# Designing a minibinder against a DUF6869 domain-containing protein

The binder covers a largely helical surface of the target, a DUF6869 domain-containing protein, together with its neighbouring loops. Exposed tryptophans and a phenylalanine lie there among acidic and basic side chains.

Target sequence: MRTAHKVGRTFAETDVNEARYADGMFPEELNTLAQDWIRYQVAAKGSSEREETWYAVQMAFDLVDGEPDTLWGLILAVLARDRSNTIMENLSAGPMEDLLVKHGPLFIENVERQAKADPTFARMLGGVWKNRMNDDIWERMCKVRDRRGWDGLPG

Starting minibinder, 89 residues: MKKKKKRLTLYTVKLLNREQRFEFEAEVETEDGDDDDIDAVLIKFLEELGVDYEELAAEYKEDDPDEDPEEVVLEFLRDEFHIYIIRRR

Backbone model:
Amino acid sequence: MRTAHKVGRTFAETDVNEARYADGMFPEELNTLAQDWIRYQVAAKGSSEREETWYAVQMAFDLVDGEPDTLWGLILAVLARDRSNTIMENLSAGPMEDLLVKHGPLFIENVERQAKADPTFARMLGGVWKNRMNDDIWERMCKVRDRRGWDGLPG
Amino acid sequence: MKKKKKRLTLYTVKLLNREQRFEFEAEVETEDGDDDDIDAVLIKFLEELGVDYEELAAEYKEDDPDEDPEEVVLEFLRDEFHIYIIRRR
């Protein structure tokens, strides 16, 4: 049993964790996280693949609280790789909604810019719920989202 | 008197945190105006599952015995979970 790992967690984990998120995630790491997040959503319940990729969903939860810029990058990386209804439904109801609820004022301009630039992103926003979102942020998001094809899901 | 339009809407609801993963599907009777209100959908979904709000709320509230059990349960769920609600049709 190596105690140096535990000691490192007390002091160096704070520095390491902040350095990893503060330095940003390397593109290869973000790509892997995006791929595994997608694999989780499409994997069958109870499968080994779903269990192997659960960590990616857990990391997305950590990013909401600690590294919202990295979460924004993850959302974009996921959508760039998979534009299926399954992925957009989970991306919008999960990470995208979480980001706007927790950090809406910091990201709403990015959301508006991205929705103007990418119609698929605007469509993904159609699955976001208000939840506890600031009213101003909700109204701005609603002005740029594309709800066509969401409710009733043909489209 | 005007009737509200009712429909059966299929939802997938996920309650997720680092340790727990609950995923449910059910058809829920909804009305016009429920579409953006996550709490309204969640209440109806929990009723479909047969949740006893007073029993569950008793486990999680200590400060105000007159507080609405539904609100206590909703606050607990929002504090403990990331809640994905996905409208399927």

All structures and binding outcomes here come from computational prediction, not from measurement. Each trial mutates the current lead, initially the starting design, and is compared with it.

## 1. Ile38Tyr and His82Phe

Together, binder mutations Ile38Tyr and His82Phe outperform the starting design in silico. In the first helix, Tyr38 rests against target Trp129 and Asn131, as isoleucine did. In the third strand, Phe82 gives up histidine's hydrogen bond to target Asp98 but packs against that residue, Val64 and, as before, Phe61. Broader nonpolar contact may help, though neither mutation can be credited alone. Both are carried forward in the new lead.

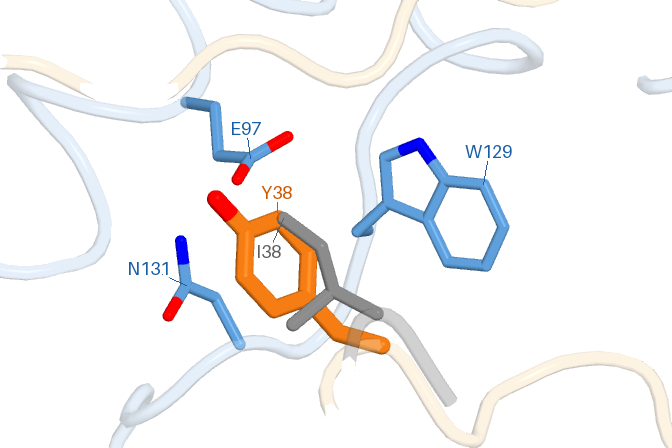
Ile38Tyr beside target Trp129 and Asn131, with the old side chain in gray, the new one in orange and target residues in blue. Throughout, dashed lines are the polar contacts of just the one model drawn; the text goes by what most predictions agree on, which may be fewer bonds.

## 2. Arg78His

Arg78His, in the binder's third helix, leaves predicted binding about the same. Histidine still touches target Arg132 and removes a close pairing of positive charges, but loses the hydrogen bond to target Asn131. These effects may cancel. The lead keeps Arg78.

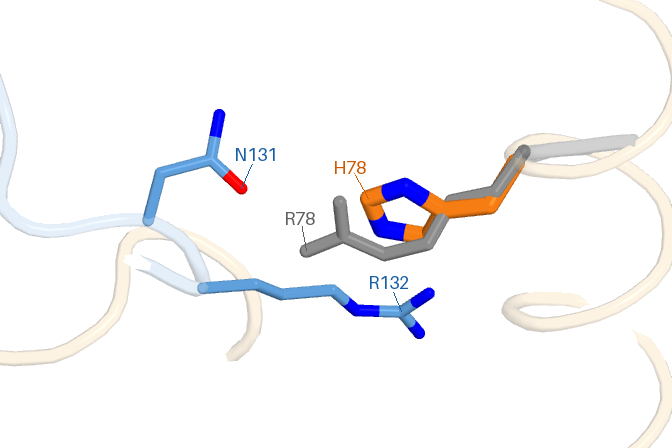
Arg78His with target Asn131 and Arg132.

## 3. Lys14Arg and Leu16Phe

With Lys14Arg and Leu16Phe in its first strand, the binder performs on a par with the current lead in silico. Arg14 retains lysine's hydrogen bond to target Gln41 and its proximity to the like-charged Arg50, but not the bond to Asn90. Phe16 adds target Val57 to leucine's partners, Trp54 and Phe61. The larger side chains appear to fit without net benefit, and neither is adopted.

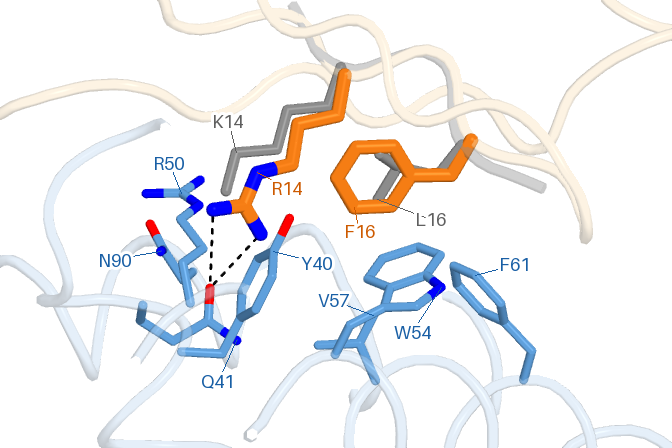
Lys14Arg and Leu16Phe among target Gln41, Arg50, Trp54, Val57, Phe61 and Asn90.

## 4. Arg18Phe and Arg87Ser

Predicted binding is far weaker when the binder's loops carry Arg18Phe and Arg87Ser. Arg18 made a salt bridge with target Asp62 and a backbone hydrogen bond to Gln58; phenylalanine merely leans on Gln58. Arg87 lay against target Trp129, Trp150 and Leu153, whereas the short serine hydrogen-bonds to Asp151 instead. The binder also shifts on the target. Either substitution could be responsible, and both are discarded.

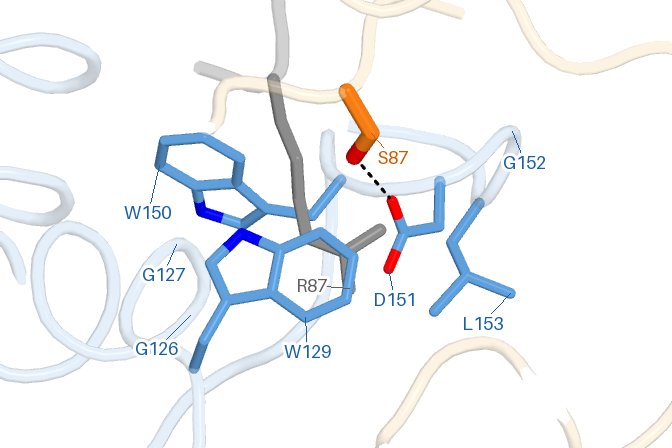
Arg87Ser near target Trp129, Trp150, Asp151 and Leu153.

## 5. Lys14Glu

The binder's charge reversal Lys14Glu underperforms by a wide margin in silico. Glutamate abandons the hydrogen bonds to target Gln41 and Asn90, packing against and hydrogen-bonding to Tyr40 instead. An acid might seem suited to the nearby target Arg50, yet no salt bridge forms. Since arginine was tolerated in trial 3, this site probably prefers a long, positive hydrogen-bond donor. Lys14 stays.

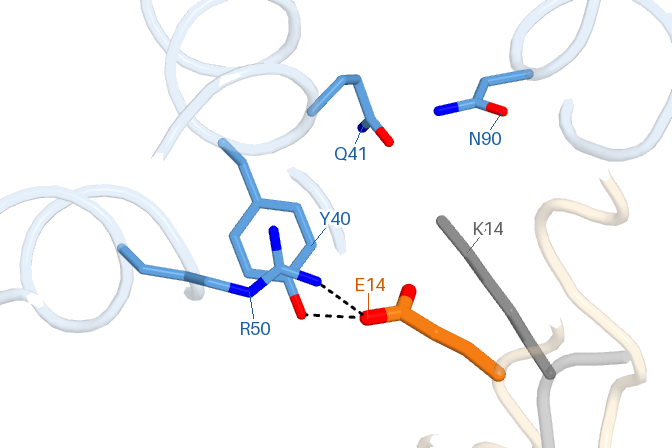
Lys14Glu with target Tyr40, Gln41, Arg50 and Asn90.

## 6. Leu16Phe

On its own, binder Leu16Phe makes no appreciable difference to predicted binding. The ring covers target Trp54 and Phe61 just as leucine does, suggesting that either hydrophobic residue serves. Nearby, binder Arg18 loses its links to target Gln58 and Asp62 without evident cost, so these may be dispensable. The lead retains Leu16.

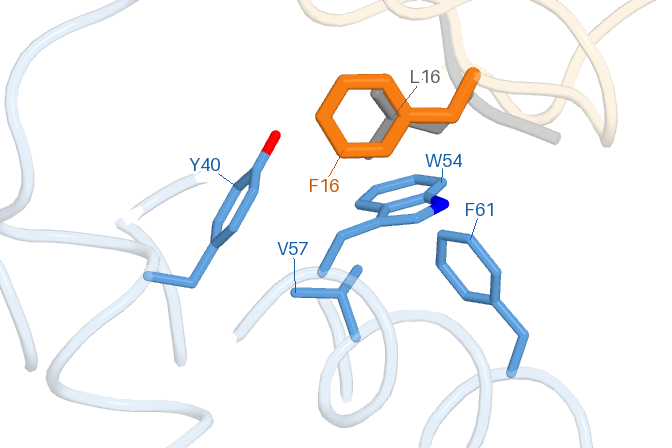
Leu16Phe beside target Trp54, Val57 and Phe61.

## 7. Glu23Gln

Glu23Gln, in the binder's second strand, weakens predicted binding. The salt bridge to target Arg50 gives way to hydrogen bonds with Arg50 and Tyr40, and binder Lys14 loses its bond to target Gln41. Glutamine has nearly the shape of glutamate, which points to the missing negative charge as the likely cause. The mutation is dropped.

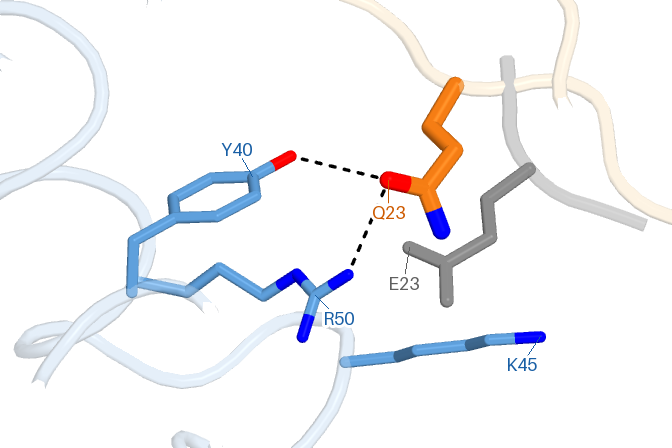
Glu23Gln near target Tyr40, Lys45 and Arg50, with the old binder laid onto the new pose.

## 8. Phe82Arg

A binder bearing Phe82Arg roughly matches the current lead in silico. Arginine no longer packs against target Val64 and Asp98, but stays on Phe61, hydrogen-bonds to its backbone and forms a salt bridge with Asp65. Polar contacts seem able to replace nonpolar ones here. Phe82 remains.

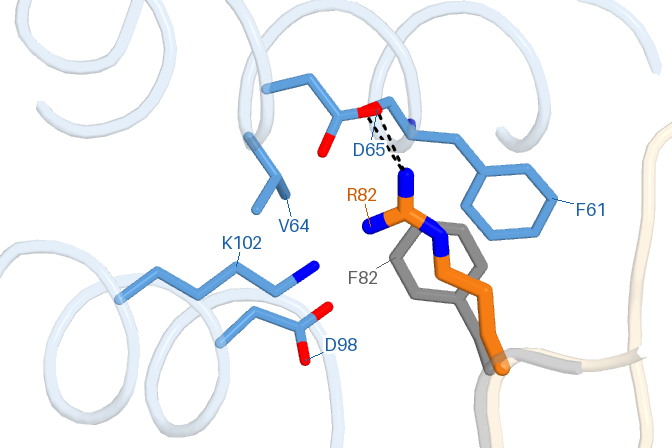
Phe82Arg with target Phe61, Val64, Asp65 and Asp98.

## 9. Ile86Val

Predicted binding holds steady with Ile86Val in the binder's third strand. Valine preserves the contact with target Glu89 and also touches Ala93. Both residues are branched and suit a strand, so isoleucine's extra carbon appears unimportant. The lead is unchanged.

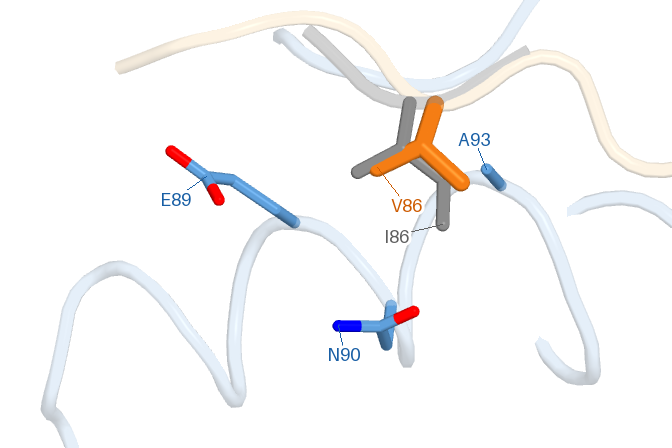
Ile86Val beside target Glu89, Asn90 and Ala93.

## 10. Arg89Gln

At the binder's C-terminus, Arg89Gln neither strengthens nor weakens predicted binding appreciably. Glutamine keeps the packing against target Asn85 and Trp150 and the backbone hydrogen bond to Glu89. It loses the contact with target Met88 and the hydrogen bonds to Asn85 and the Arg148 backbone, which apparently add little. Arg89 is kept.

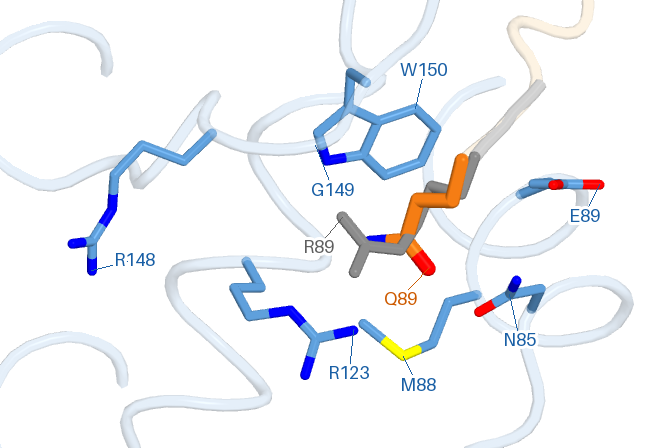
Arg89Gln among target Asn85, Met88, Glu89, Arg148 and Trp150.

## 11. Arg21Leu

The binder underperforms in silico with Arg21Leu in its second strand. Arginine both formed a salt bridge with target Glu51 and lay against Trp54. Leucine does neither and only grazes target Tyr40 and Arg50. Reach and charge together probably matter more here than hydrophobicity, and Arg21 stays.

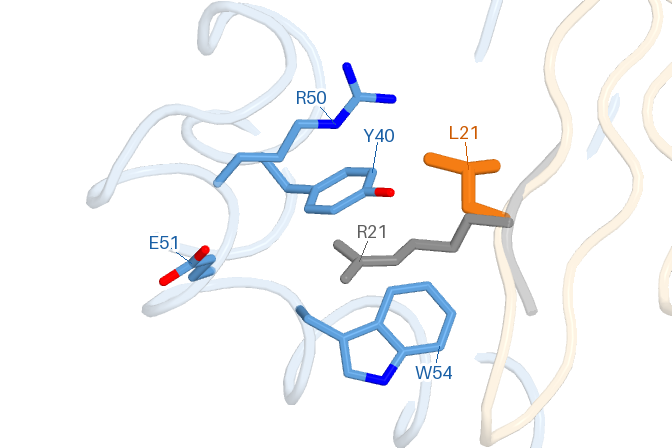
Arg21Leu with target Tyr40, Arg50, Glu51 and Trp54.

## 12. Tyr84Phe and Arg89Asn

Combining binder Tyr84Phe and Arg89Asn gives much weaker predicted binding. In the third strand, Phe84 still sits on target Phe61, Ala93 and Gly94 and adds Asn90, but without the hydroxyl it loses Asp98, hydrogen bond included. Asn89 leaves all of arginine's partners and just brushes target Asp151 and Gly152, while the binder settles in a different position.

The tolerance of Gln89 casts suspicion on the lost hydroxyl, but asparagine is shorter and also lets go of the contacts glutamine kept, so the cause is unresolved. Neither mutation is retained.

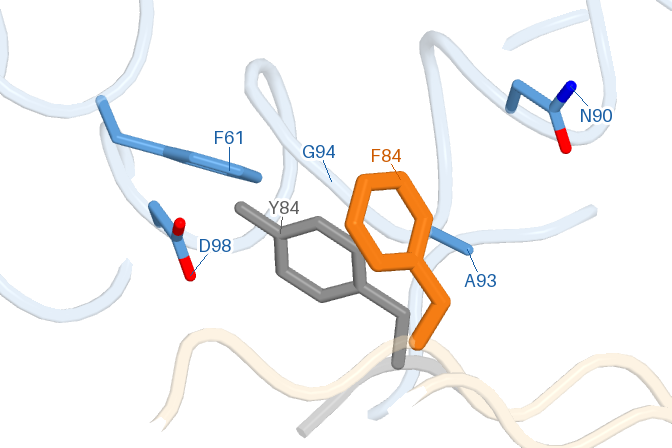
Tyr84Phe among target Phe61, Asn90, Ala93, Gly94 and Asp98.

## 13. Arg87Leu

Arg87Leu, near the binder's C-terminus, lowers predicted binding strength. Leucine still meets target Trp150 but not Trp129 or Leu153. Arginine's long chain and flat, charged tip suit tryptophan rings and probably span this site better. That fits trial 4, where serine also lost this packing. The lead keeps Arg87.

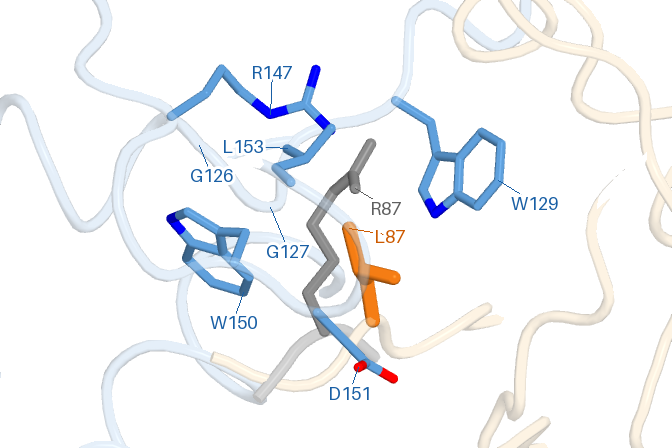
Arg87Leu near target Trp129, Trp150 and Leu153.

## 14. Phe82Ser

Binder Phe82Ser comes out about level with the current lead in silico. Serine loses target Val64 but still touches Phe61 and hydrogen-bonds to Asp98, while binder Asn17 and Arg18 take over from Leu16 against Phe61. Position 82 thus seems not to need a ring. This hints that Tyr38 mattered more in trial 1, although it was never tested alone. Phe82 stays.

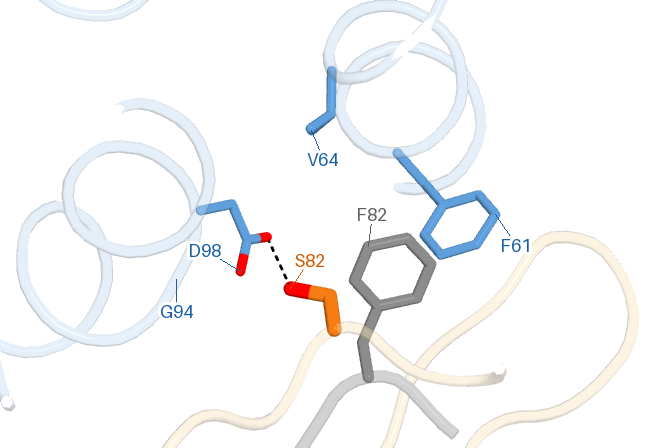
Phe82Ser with target Phe61, Val64 and Asp98.

## 15. Glu47Lys

Glu47Lys, in the binder's first helix, strengthens predicted binding. Neither side chain makes a lasting contact with the target. Elsewhere, the salt bridge to target Arg147 passes from binder Asp35 to Asp36, and binder Arg87 comes close to that same positive residue. The contacts do not explain the gain; an effect on overall charge or on the binder's own fold is possible. Lys47 joins the current lead.

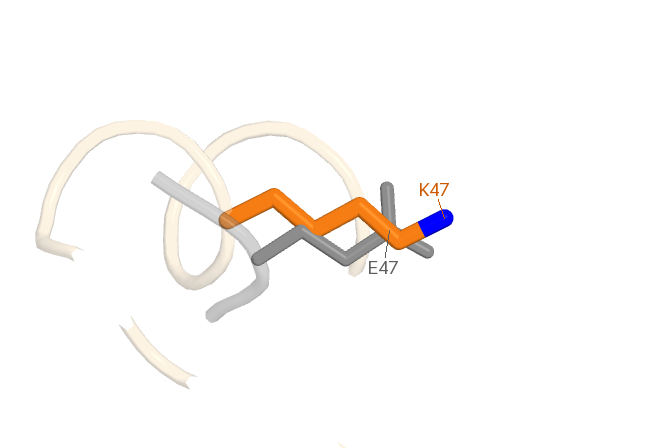
Glu47Lys, with no target residue close enough to be drawn.

## 16. Glu23Gln

Introduced into the binder that now carries Lys47, Glu23Gln underperforms heavily in silico. Glutamine again reduces the salt bridge with target Arg50 to a hydrogen bond, and it no longer packs against Lys45. Binder Lys14 also loses target Gln41, and binder Arg18 loses target Gln58 and Asp62. A setback in both backgrounds supports the inference that position 23 needs its charge. Glu23 is retained.

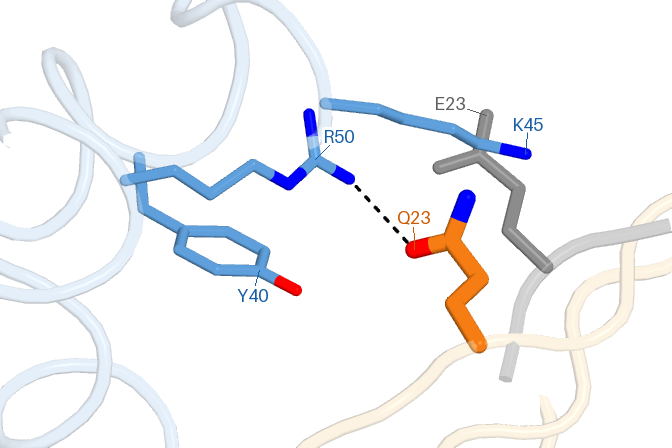
Glu23Gln near target Tyr40, Lys45 and Arg50, with the old binder superimposed on the new pose.

## The final design

The best design overall is that of trial 15, carrying Ile38Tyr, His82Phe and Glu47Lys. It outperforms the starting design in silico, and its interface is predicted with confidence.

Final sequence: MKKKKKRLTLYTVKLLNREQRFEFEAEVETEDGDDDDYDAVLIKFLKELGVDYEELAAEYKEDDPDEDPEEVVLEFLRDEFFIYIIRRR

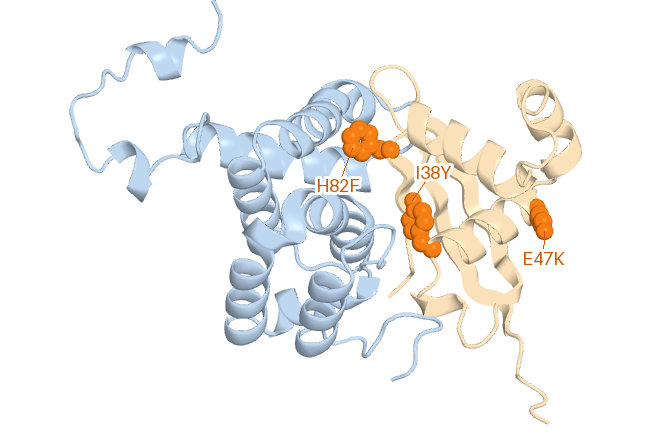
The final complex, with the target in pale blue, the binder in pale orange and the side chains that differ from the start as orange spheres.

## What this target wants from a binder

On the helical face, the predictions favor specific charges: an acid at binder position 23 for target Arg50, arginine at 21 for target Glu51 and Trp54, and a long basic residue at 14 for target Gln41. Leucine or phenylalanine at binder position 16 covers target Trp54 and Phe61. Tyrosine at 84, bonded to target Asp98, is the cautious choice, though its role was not isolated.

In the loops, the modelled binder surrounds target Trp129 with Tyr11, Tyr38, Val41, Ile85 and Arg87, the last also reaching target Trp150 and Leu153. Of these, only Arg87 was tested alone, and it beats leucine in silico. Lysine is favored over glutamate at binder position 47, away from the interface. There is latitude at 82, and for histidine at 78, valine at 86 and glutamine at 89.

The predictions argue against an acid at binder position 14, neutralizing 23, and shorter, uncharged side chains at 21 or 87. They also disfavor Arg18Phe paired with Arg87Ser, and Tyr84Phe paired with Arg89Asn.